# Fitting a helical minibinder to ribosomal protein uS7c

How do you grip a helical surface where greasy and polar side chains sit side by side? On the small ribosomal subunit protein uS7c from Pleurastrum terricola, this site mixes tyrosine, leucine and methionine with charged and hydrogen-bonding groups. A binder has to cover the nonpolar parts without stranding polar atoms away from water.

Nothing here was measured: the structures and outcomes all came from a prediction model.

Target sequence: MSRRRTPKKRVIAPDALYNSVLVHTIVNHLMKKGKKSLAYMMFYETLSEIKQKTEQDPLEVIQKAVNNVRPLVIVKSRRVSGSTRQVPLSVDYEIGVALAIRWILAACRKRVGKSMISKMTNEFLDASKNIGNAIRKKDEIAKMAQANRAYARF

Starting binder, 92 residues: DDEEYKEYIDLIKEAKRMLKALEKNPKRLPSDYVNNEIINIFALLGEVRKALKKAKSDSPDVVYLAKGYKELKAEATKFIVKFYKEEEEKLQ

Co-folded model of the target and the binder:
């Protein structure tokens, strides 16, 4: 009769609430010294540029970029048998999203360019295509985790 | 060119009216709808900013448009901050 019951699992799929949480999270990571109004203004200017360049829903571009950068594994320094080693650790979804946003914004700040808005536009577009500096950071971490897999417990 | 500034002045007035409508009923509108309207407002602001940078003089229309630009930008930013403050409270 009805597979149409509202499954709770699909609440994490893109919807109105998810988009607001994503924007809020990105703005909090973008914000410096409590300048929340500036961070929101910069981010919405970035969204409008993405819309102009791609003619796509800019929030979908942001979602794809974050999902592409989101790590499944990281490394942490741990003492193993008297030596400091880089130990692979699995990453849950929420921590992975926060890391992805942090890496994307760090990549934006390192870009050569005239404005932070232009830097964010280009990095989010690149990340949505699975390229760019944030993706290279994710790949570097994944390679490091693979190189140290002998110390992993997963 | 002079008609371009008058068209932007009208678009700014329309955008301010839309923003006031959003302010009246922020909880009754879907967040995706609100986000799309705000993105469109910032797209308009970007176009107006480019037009103002090309202006060679401070004609009455240019001055009026510049005032409207600043007012709409401030109002939209204030709305965003308030909207997400309320959304943050829901997540607690």
């Amino acid at each position: 009769m009805s597979r149409r019951r509202t499954p709770k699992k699909r609440v994490i799929a893109p919807d109105a609430l998810y988009n607001s949480v994503l924007v809020h999270t990105i703005v909090n990571h973008l914000m410096k010294k409590g300048k929340k109004s500036l961070a929101y203004m910069m981010f919405y200017e970035t969204l409008s540029e993405i819309k102009q360049k791609t003619e796509q829903d800019p929030l979908e571009v942001i979602q794809k970029a974050v999902n592409n950068v989101r790590p499944l594994v990281i490394v942490k320094s741990r003492r193993v048998s008297g030596s400091t080693r880089q130990v692979p650790l699995s990453v849950d979804y929420e921590i992975g999203v926060a890391l992805a946003i942090r890496w994307i914004l760090a990549a934006c700040r390192k870009r050569v360019g005239k404005s932070m808005i232009s830097k964010m536009t280009n990095e989010f577009l690149d990340a949505s295509k699975n390229i760019g500096n944030a993706i290279r950071k994710k790949d570097e971490i994944a390679k490091m985790a693979q190189a140290n897999r002998a110390y992993a417990r997963f | 060119d002079d008609e371009e500034y008058k068209e932007y002045i009208d678009l700014i007035k329309e955008a301010k009216r839309m923003l006031k409508a959003l302010e009246k009923n922020p909880k009754r509108l879907p967040s995706d709808y609100v986000n799309n309207e705000i993105i469109n407002i910032f797209a308009l602001l970007g176009e107006v900013r480019k037009a103002l940078k090309k202006a060679k003089s401070d004609s009455p229309d240019v001055v009026y448009l510049a005032k409207g630009y600043k007012e709409l930008k401030a109002e939209a930013t204030k709305f965003i901050v308030k909207f997400y403050k309320e959304e943050e409270e829901k997540l607690q």

The binder initially docked through its second and third helices. A script chose the substitutions, and each round was compared with the working design, meaning the best one up to that point.

## Round 1: I80T/E88M

In the binder's third helix, Ile80 rested against the target's Tyr40 and Tyr44, and Glu88 against its His24. The binder carrying I80T/E88M was predicted to fall far short of the starting design.

No reliable binding arrangement emerged. Threonine may have covered the tyrosines poorly, but this round could not separate that from the effect of methionine. Neither substitution was kept.

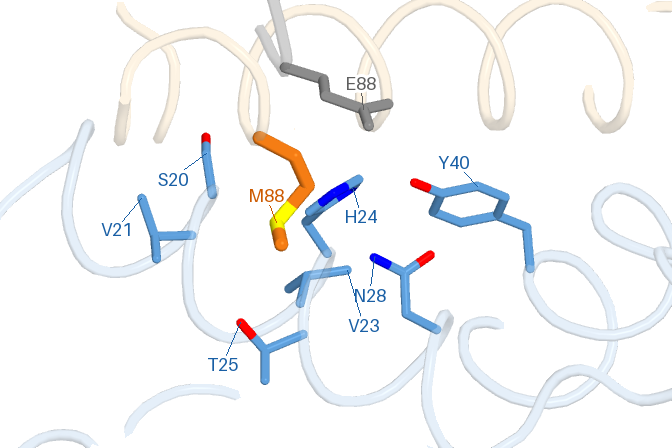
E88M laid onto the earlier pose near target Ser20, Val21 and His24, with the old side chain gray, the new one orange and target residues blue. Each close-up shows one of several predicted models, with close polar atoms joined by dashes; only those that persist from model to model count as bonds in the text.

## Round 2: F83Y

Binder Phe83, also in the third helix, only grazed target Ser20. Predicted binding was essentially unchanged by F83Y.

The tyrosine made no lasting contact with the target, so its added hydroxyl apparently found no partner there. Phe83 stayed.

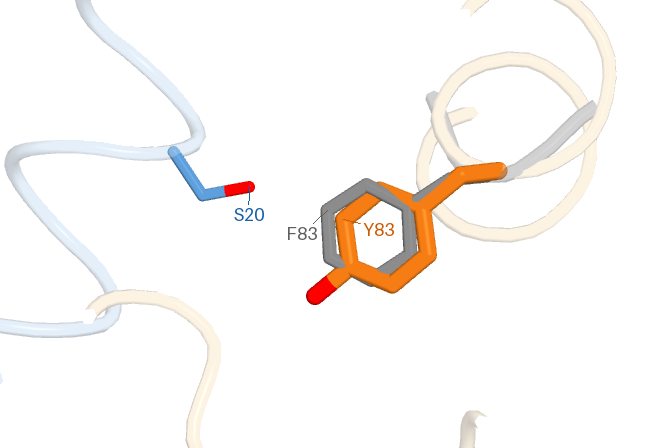
F83Y beside target Ser20.

## Round 3: G46S

Gly46, in the binder's second helix, had no persistent contact with the target. With G46S, the modelled hold on the target was about the same.

Serine just brushed target Gln52. There seemed to be room for a small polar group but little to gain from it, and glycine was retained.

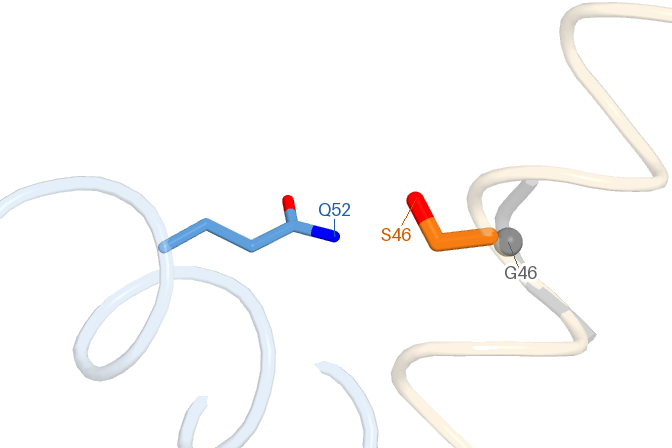
G46S beside target Gln52.

## Round 4: D32N/I80T

Asp32, in the binder's second helix, hydrogen-bonded to target Asn19, while Ile80 lay on the target's Tyr40 and Tyr44. Together, D32N/I80T strongly disfavored binding in the prediction.

The model could not place the binder with confidence, and the pair was discarded. Suspicion fell on I80T, which this variant shared with round 1, although it had not been tested alone.

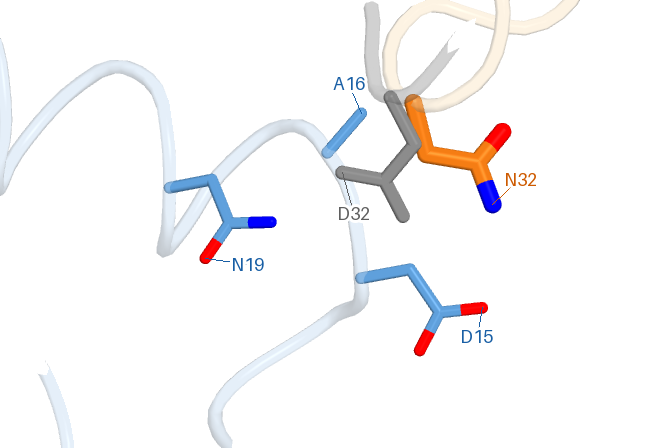
D32N near target Asp15, Ala16 and Asn19.

## Round 5: D32N/E88M

This round combined substitutions at binder Asp32, the partner of target Asn19, and Glu88, which leaned on target His24. Against the starting binder, D32N/E88M won on predicted affinity by a wide margin and became the working design.

Asn32 kept the hydrogen bond to Asn19 and added contact with target Ala16. Met88 spread across the target's Ser20, Val21 and His24, and neighboring binder Glu87 gained a hydrogen bond to Ser20. Methionine plausibly suited this partly nonpolar patch better than a carboxylate, while asparagine preserved hydrogen bonding without the charge. The credit belonged to the pair, since neither was tried alone.

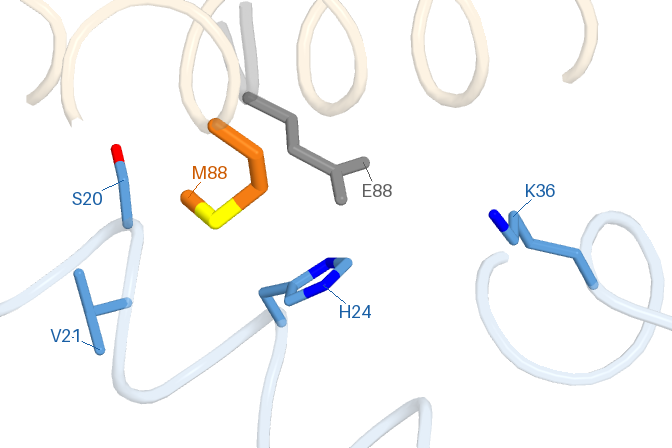
E88M among target Ser20, Val21, His24 and Lys36.

## Round 6: I80T

Binder Ile80, still seated on target Tyr40 and Tyr44, was now changed by itself. The I80T variant was expected to bind far less tightly than the working design.

Once more there was no trustworthy pose, and this time threonine alone was responsible, which could also account for rounds 1 and 4. Both residues are beta-branched, but threonine is shorter and carries a hydroxyl. It probably left the aromatic rings underpacked and put a polar group where hydrocarbon was needed. Ile80 stayed.

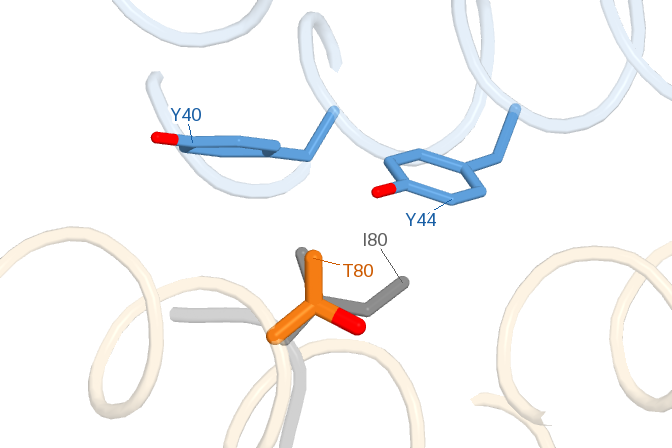
I80T against target Tyr40 and Tyr44.

## Round 7: I38A/I39F

In the binder's second helix, Ile38 touched target Tyr44, and Ile39 nestled among the target's Tyr44, Leu47, Pro58 and Leu59. The binder with I38A/I39F performed far below the working design in the model.

It had no dependable docking position, and both isoleucines were retained. Alanine may have opened a gap beside Tyr44, or the rigid phenyl ring may have crowded a hollow that fitted isoleucine. Either would show that hydrophobic residues also need the appropriate shape.

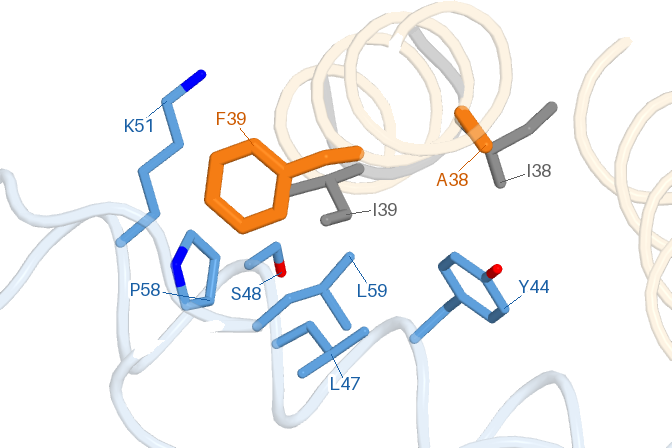
I38A/I39F laid onto the earlier pose, with target Tyr44, Leu47, Pro58 and Leu59.

## Round 8: I80M/L91M

Binder Ile80 contacted target Tyr40 and Tyr44, and Leu91, at the end of the third helix, contacted target Leu17. Predicted binding dropped sharply with I80M/L91M.

No convincing complex formed, so the pair was dropped. Given round 6, position 80 was the likelier culprit: flexible, unbranched methionine might not reproduce isoleucine's compact fit. A contribution from L91M could not be excluded.

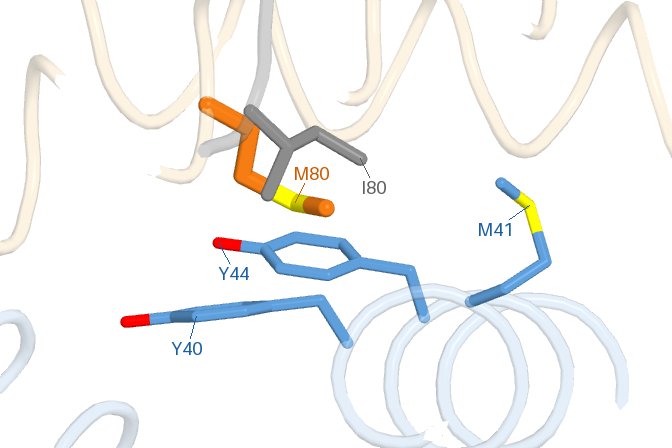
I80M near target Tyr40, Met41 and Tyr44.

## Round 9: N32H/N35G

Binder Asn32 touched target Ala16 and hydrogen-bonded to Asn19. One helical turn along, binder Asn35 hydrogen-bonded to target Tyr44 and touched Leu59. In the N32H/N35G variant, the computed grip was weaker.

His32 only skimmed Asn19, and Gly35 hardly reached Tyr44. Histidine may have had an unsuitable geometry for the hydrogen bond, while glycine left no side chain to fill the space and tends to loosen helices. Neither was adopted.

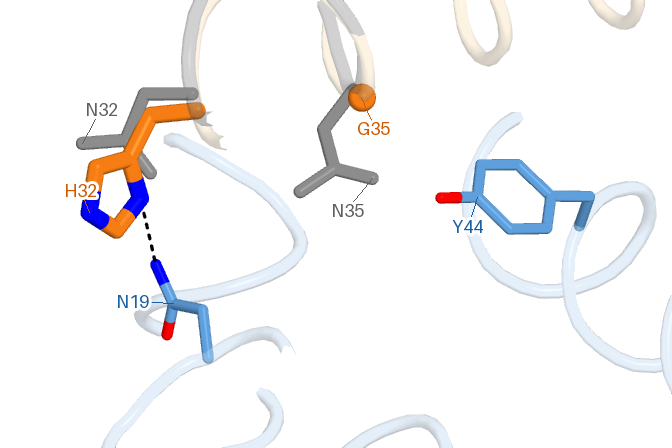
N32H/N35G near target Asn19 and Tyr44, with the old binder laid onto the new pose.

## Round 10: Y33D/K73L

Tyr33, in the binder's second helix, made no regular target contact, and Lys73, in the third, lay against target Met41. Y33D/K73L worked heavily against predicted binding and was set aside.

The binder took up a different pose, with Leu73 on target Pro88, outside the original site, and Asp33 still unengaged. Losing the tyrosine might have disturbed the binder's own packing, or branched leucine might have fitted poorly by Met41. The contacts did not settle which.

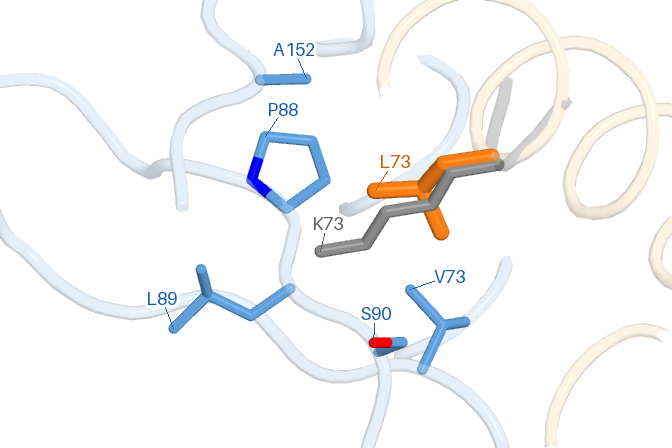
K73L near target Val73, Pro88 and Leu89, with the old binder laid onto the new pose.

## Round 11: F42N/K73Q

Phe42, in the binder's second helix, covered the target's Met41, Tyr44 and Glu45, and binder Lys73 also touched Met41. Against the working design, F42N/K73Q lost badly on predicted affinity.

The model found no settled pose, and neither substitution was kept. Replacing a broad ring with a small amide probably stripped away nonpolar packing, though glutamine at 73 may have added to the damage.

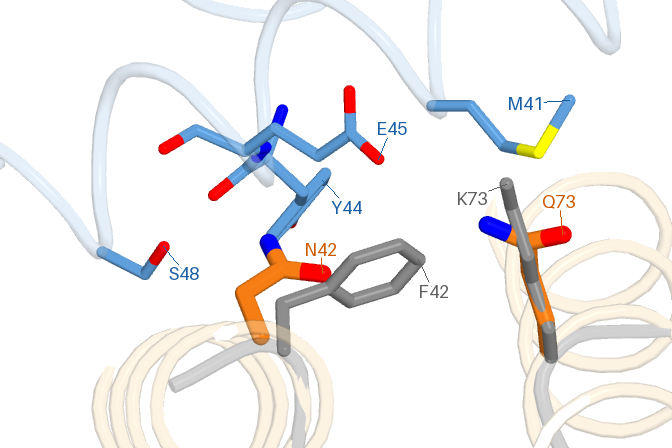
F42N/K73Q laid onto the earlier pose, with target Met41, Tyr44 and Glu45.

## Round 12: N36H/K73M

Asn36, in the binder's second helix, made glancing contact with Asp57 in a target loop, while binder Lys73 rested on target Met41. The N36H/K73M variant was expected to bind more tightly, and it became the working design.

His36 packed against Asp57 and hydrogen-bonded to it, Met73 kept the Met41 contact, and binder Tyr84 picked up target His24. The imidazole probably reached the carboxylate better than the shorter amide had. Methionine offered a lysine-like unbranched chain without the charge, a reasonable match for Met41. Their separate contributions remained unknown.

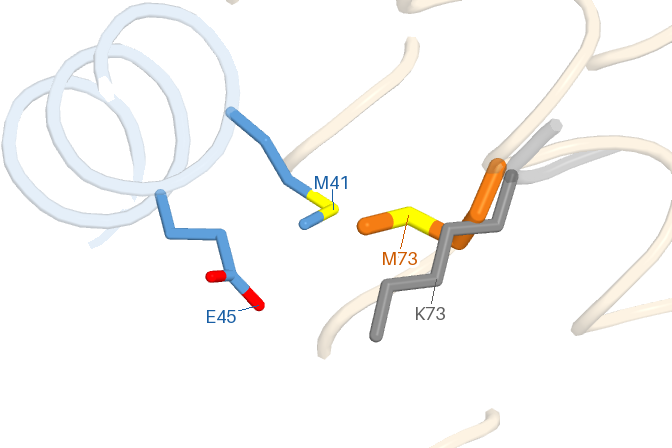
K73M beside target Met41 and Glu45.

## Round 13: N35M

At this stage, binder Asn35 engaged the target through its hydrogen bond to Tyr44. The binder carrying N35M outperformed the working design in the prediction and replaced it.

Methionine gave up that bond but reached across the target's Asn19, Ser20, Val23 and Leu59. Binder Leu91 gained contact with target Tyr18, while binder Ser31 and Asn32 lost target Ala16, and binder Tyr84 lost target His24. Filling this partly hydrophobic space was apparently worth more than the hydrogen bond. That also fitted round 9, where glycine supplied neither.

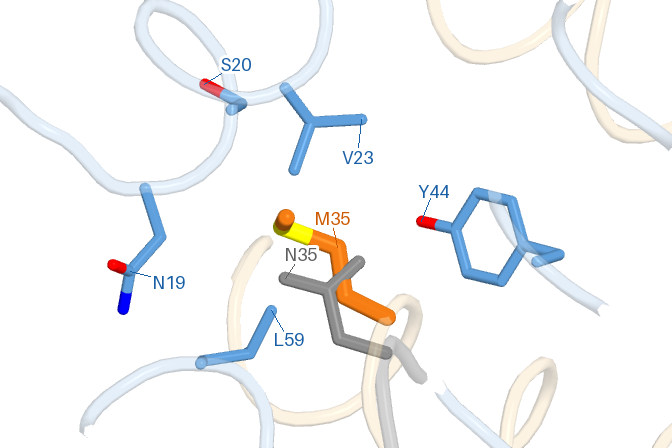
N35M among target Asn19, Ser20, Val23, Tyr44 and Leu59.

## Round 14: S31L

Ser31, early in the binder's second helix, no longer had a stable target contact. Predicted binding showed no real change with S31L.

Leucine settled against the target's Ala16, Leu17 and Ser20. Binder Asn32 and Met35 also met Ala16, and Met73 reached target Glu45. However, the hydrogen bonds from binder Asn32 to target Asn19 and from binder Glu87 to target Ser20 disappeared, as did Met35's contact with target Val23. Gains and losses seemed to cancel, so Ser31 stayed.

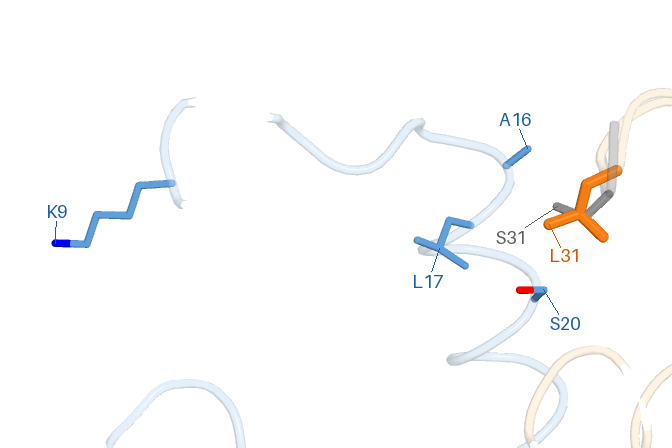
S31L near target Ala16, Leu17 and Ser20.

## Round 15: R28H/L29M

Arg28 and Leu29 sat in the loop before the binder's second helix, neither in sustained contact with the target. With R28H/L29M, the modelled hold was much as before.

The new side chains also stayed clear of the target, which likely explained the indifference. The pair was not carried forward.

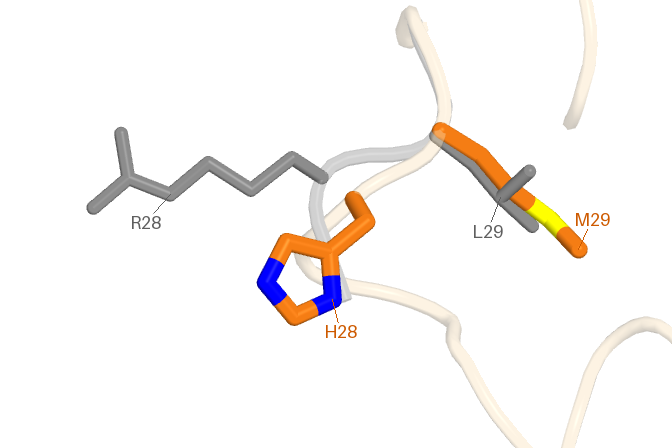
R28H/L29M with the old binder laid onto the new pose and no target residue close enough to draw.

## Round 16: F42T/E47D

In the binder's second helix, Phe42 lay over target Met41, Tyr44 and Glu45, and Glu47 hydrogen-bonded to target Gln52. F42T/E47D was strongly unfavorable for predicted binding and was rejected.

The pose shifted. Thr42 touched Tyr44 and hydrogen-bonded to its backbone but no longer covered Met41 or Glu45, and the shorter Asp47 scarcely reached Gln52. Farther away, binder Met35, Met88 and Leu91 lost target Val23, Ser20 and Tyr18, respectively. As in round 11, a small polar residue seemed a poor replacement for the ring, although position 42 was never changed alone.

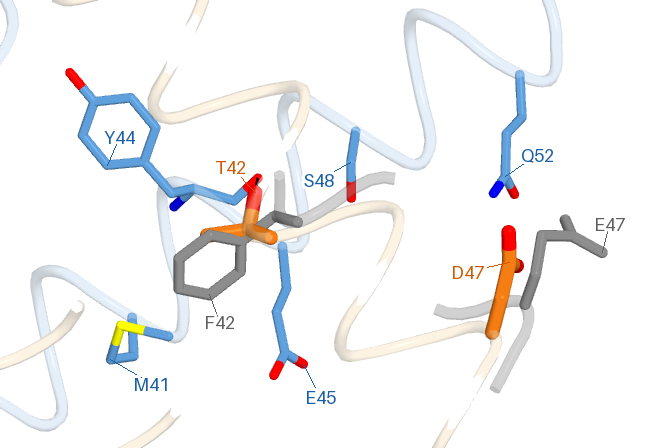
F42T/E47D with target Met41, Tyr44, Glu45 and Gln52.

## Round 17: L29Y/V81Q

Binder Leu29 had no consistent target contact, whereas Val81, in the third helix, sat against target Ser37. L29Y/V81Q roughly tied with the working design on predicted affinity.

Tyr29 remained out of contact, and Gln81 only lightly touched Ser37, suggesting that close packing there mattered little. Neither was kept.

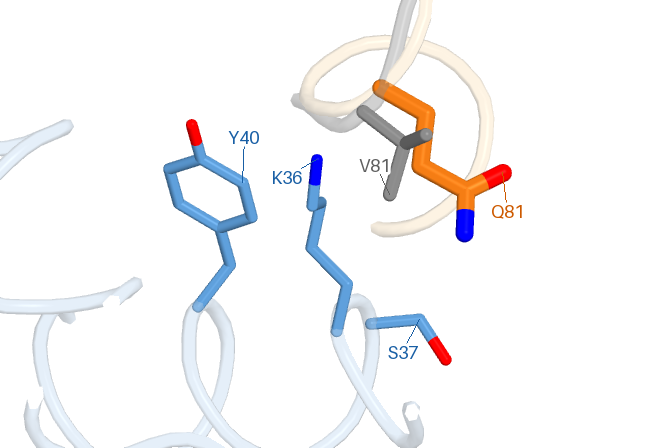
V81Q near target Lys36, Ser37 and Tyr40.

## What the predictions favor

The best design overall came from round 13 and carried D32N/N35M/N36H/K73M/E88M. Its interface was modelled with confidence, and it was predicted to bind far better than the starting binder.

Final binder: DDEEYKEYIDLIKEAKRMLKALEKNPKRLPSNYVMHEIINIFALLGEVRKALKKAKSDSPDVVYLAKGYKELMAEATKFIVKFYKEEMEKLQ

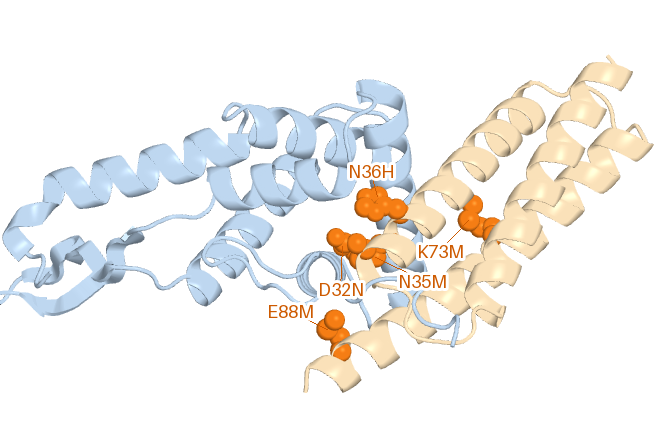
The final complex, with the target pale blue, the binder pale orange and side chains that differ from the start as orange spheres.

The predictions favor a close-fitting nonpolar core around target Tyr40 and Tyr44, built from binder Ile38, Ile39, Phe42, Ile80 and Tyr84. The evidence is firmest for Ile80. The other isoleucines and Phe42 were changed only in pairs, and Tyr84, which also hydrogen-bonds to Tyr44, was never varied.

Around that core, they favor long, flexible, uncharged side chains: binder Met35 over target Val23 and Leu59, Met73 on target Met41, and Met88 by target Val21 and His24. Only Met35 was shown to help by itself. At the rim, they favor polar groups that reach their partners, with binder Asn32, His36, Glu47 and Glu87 meeting target Asn19, Asp57, Gln52 and Ser20, respectively.

The changes to avoid, by these predictions, are those that shrink or reshape the core or make it polar, even with a new hydrogen bond on offer. Little is expected from the binder's loop positions 28 and 29, or from extra packing that costs existing contacts.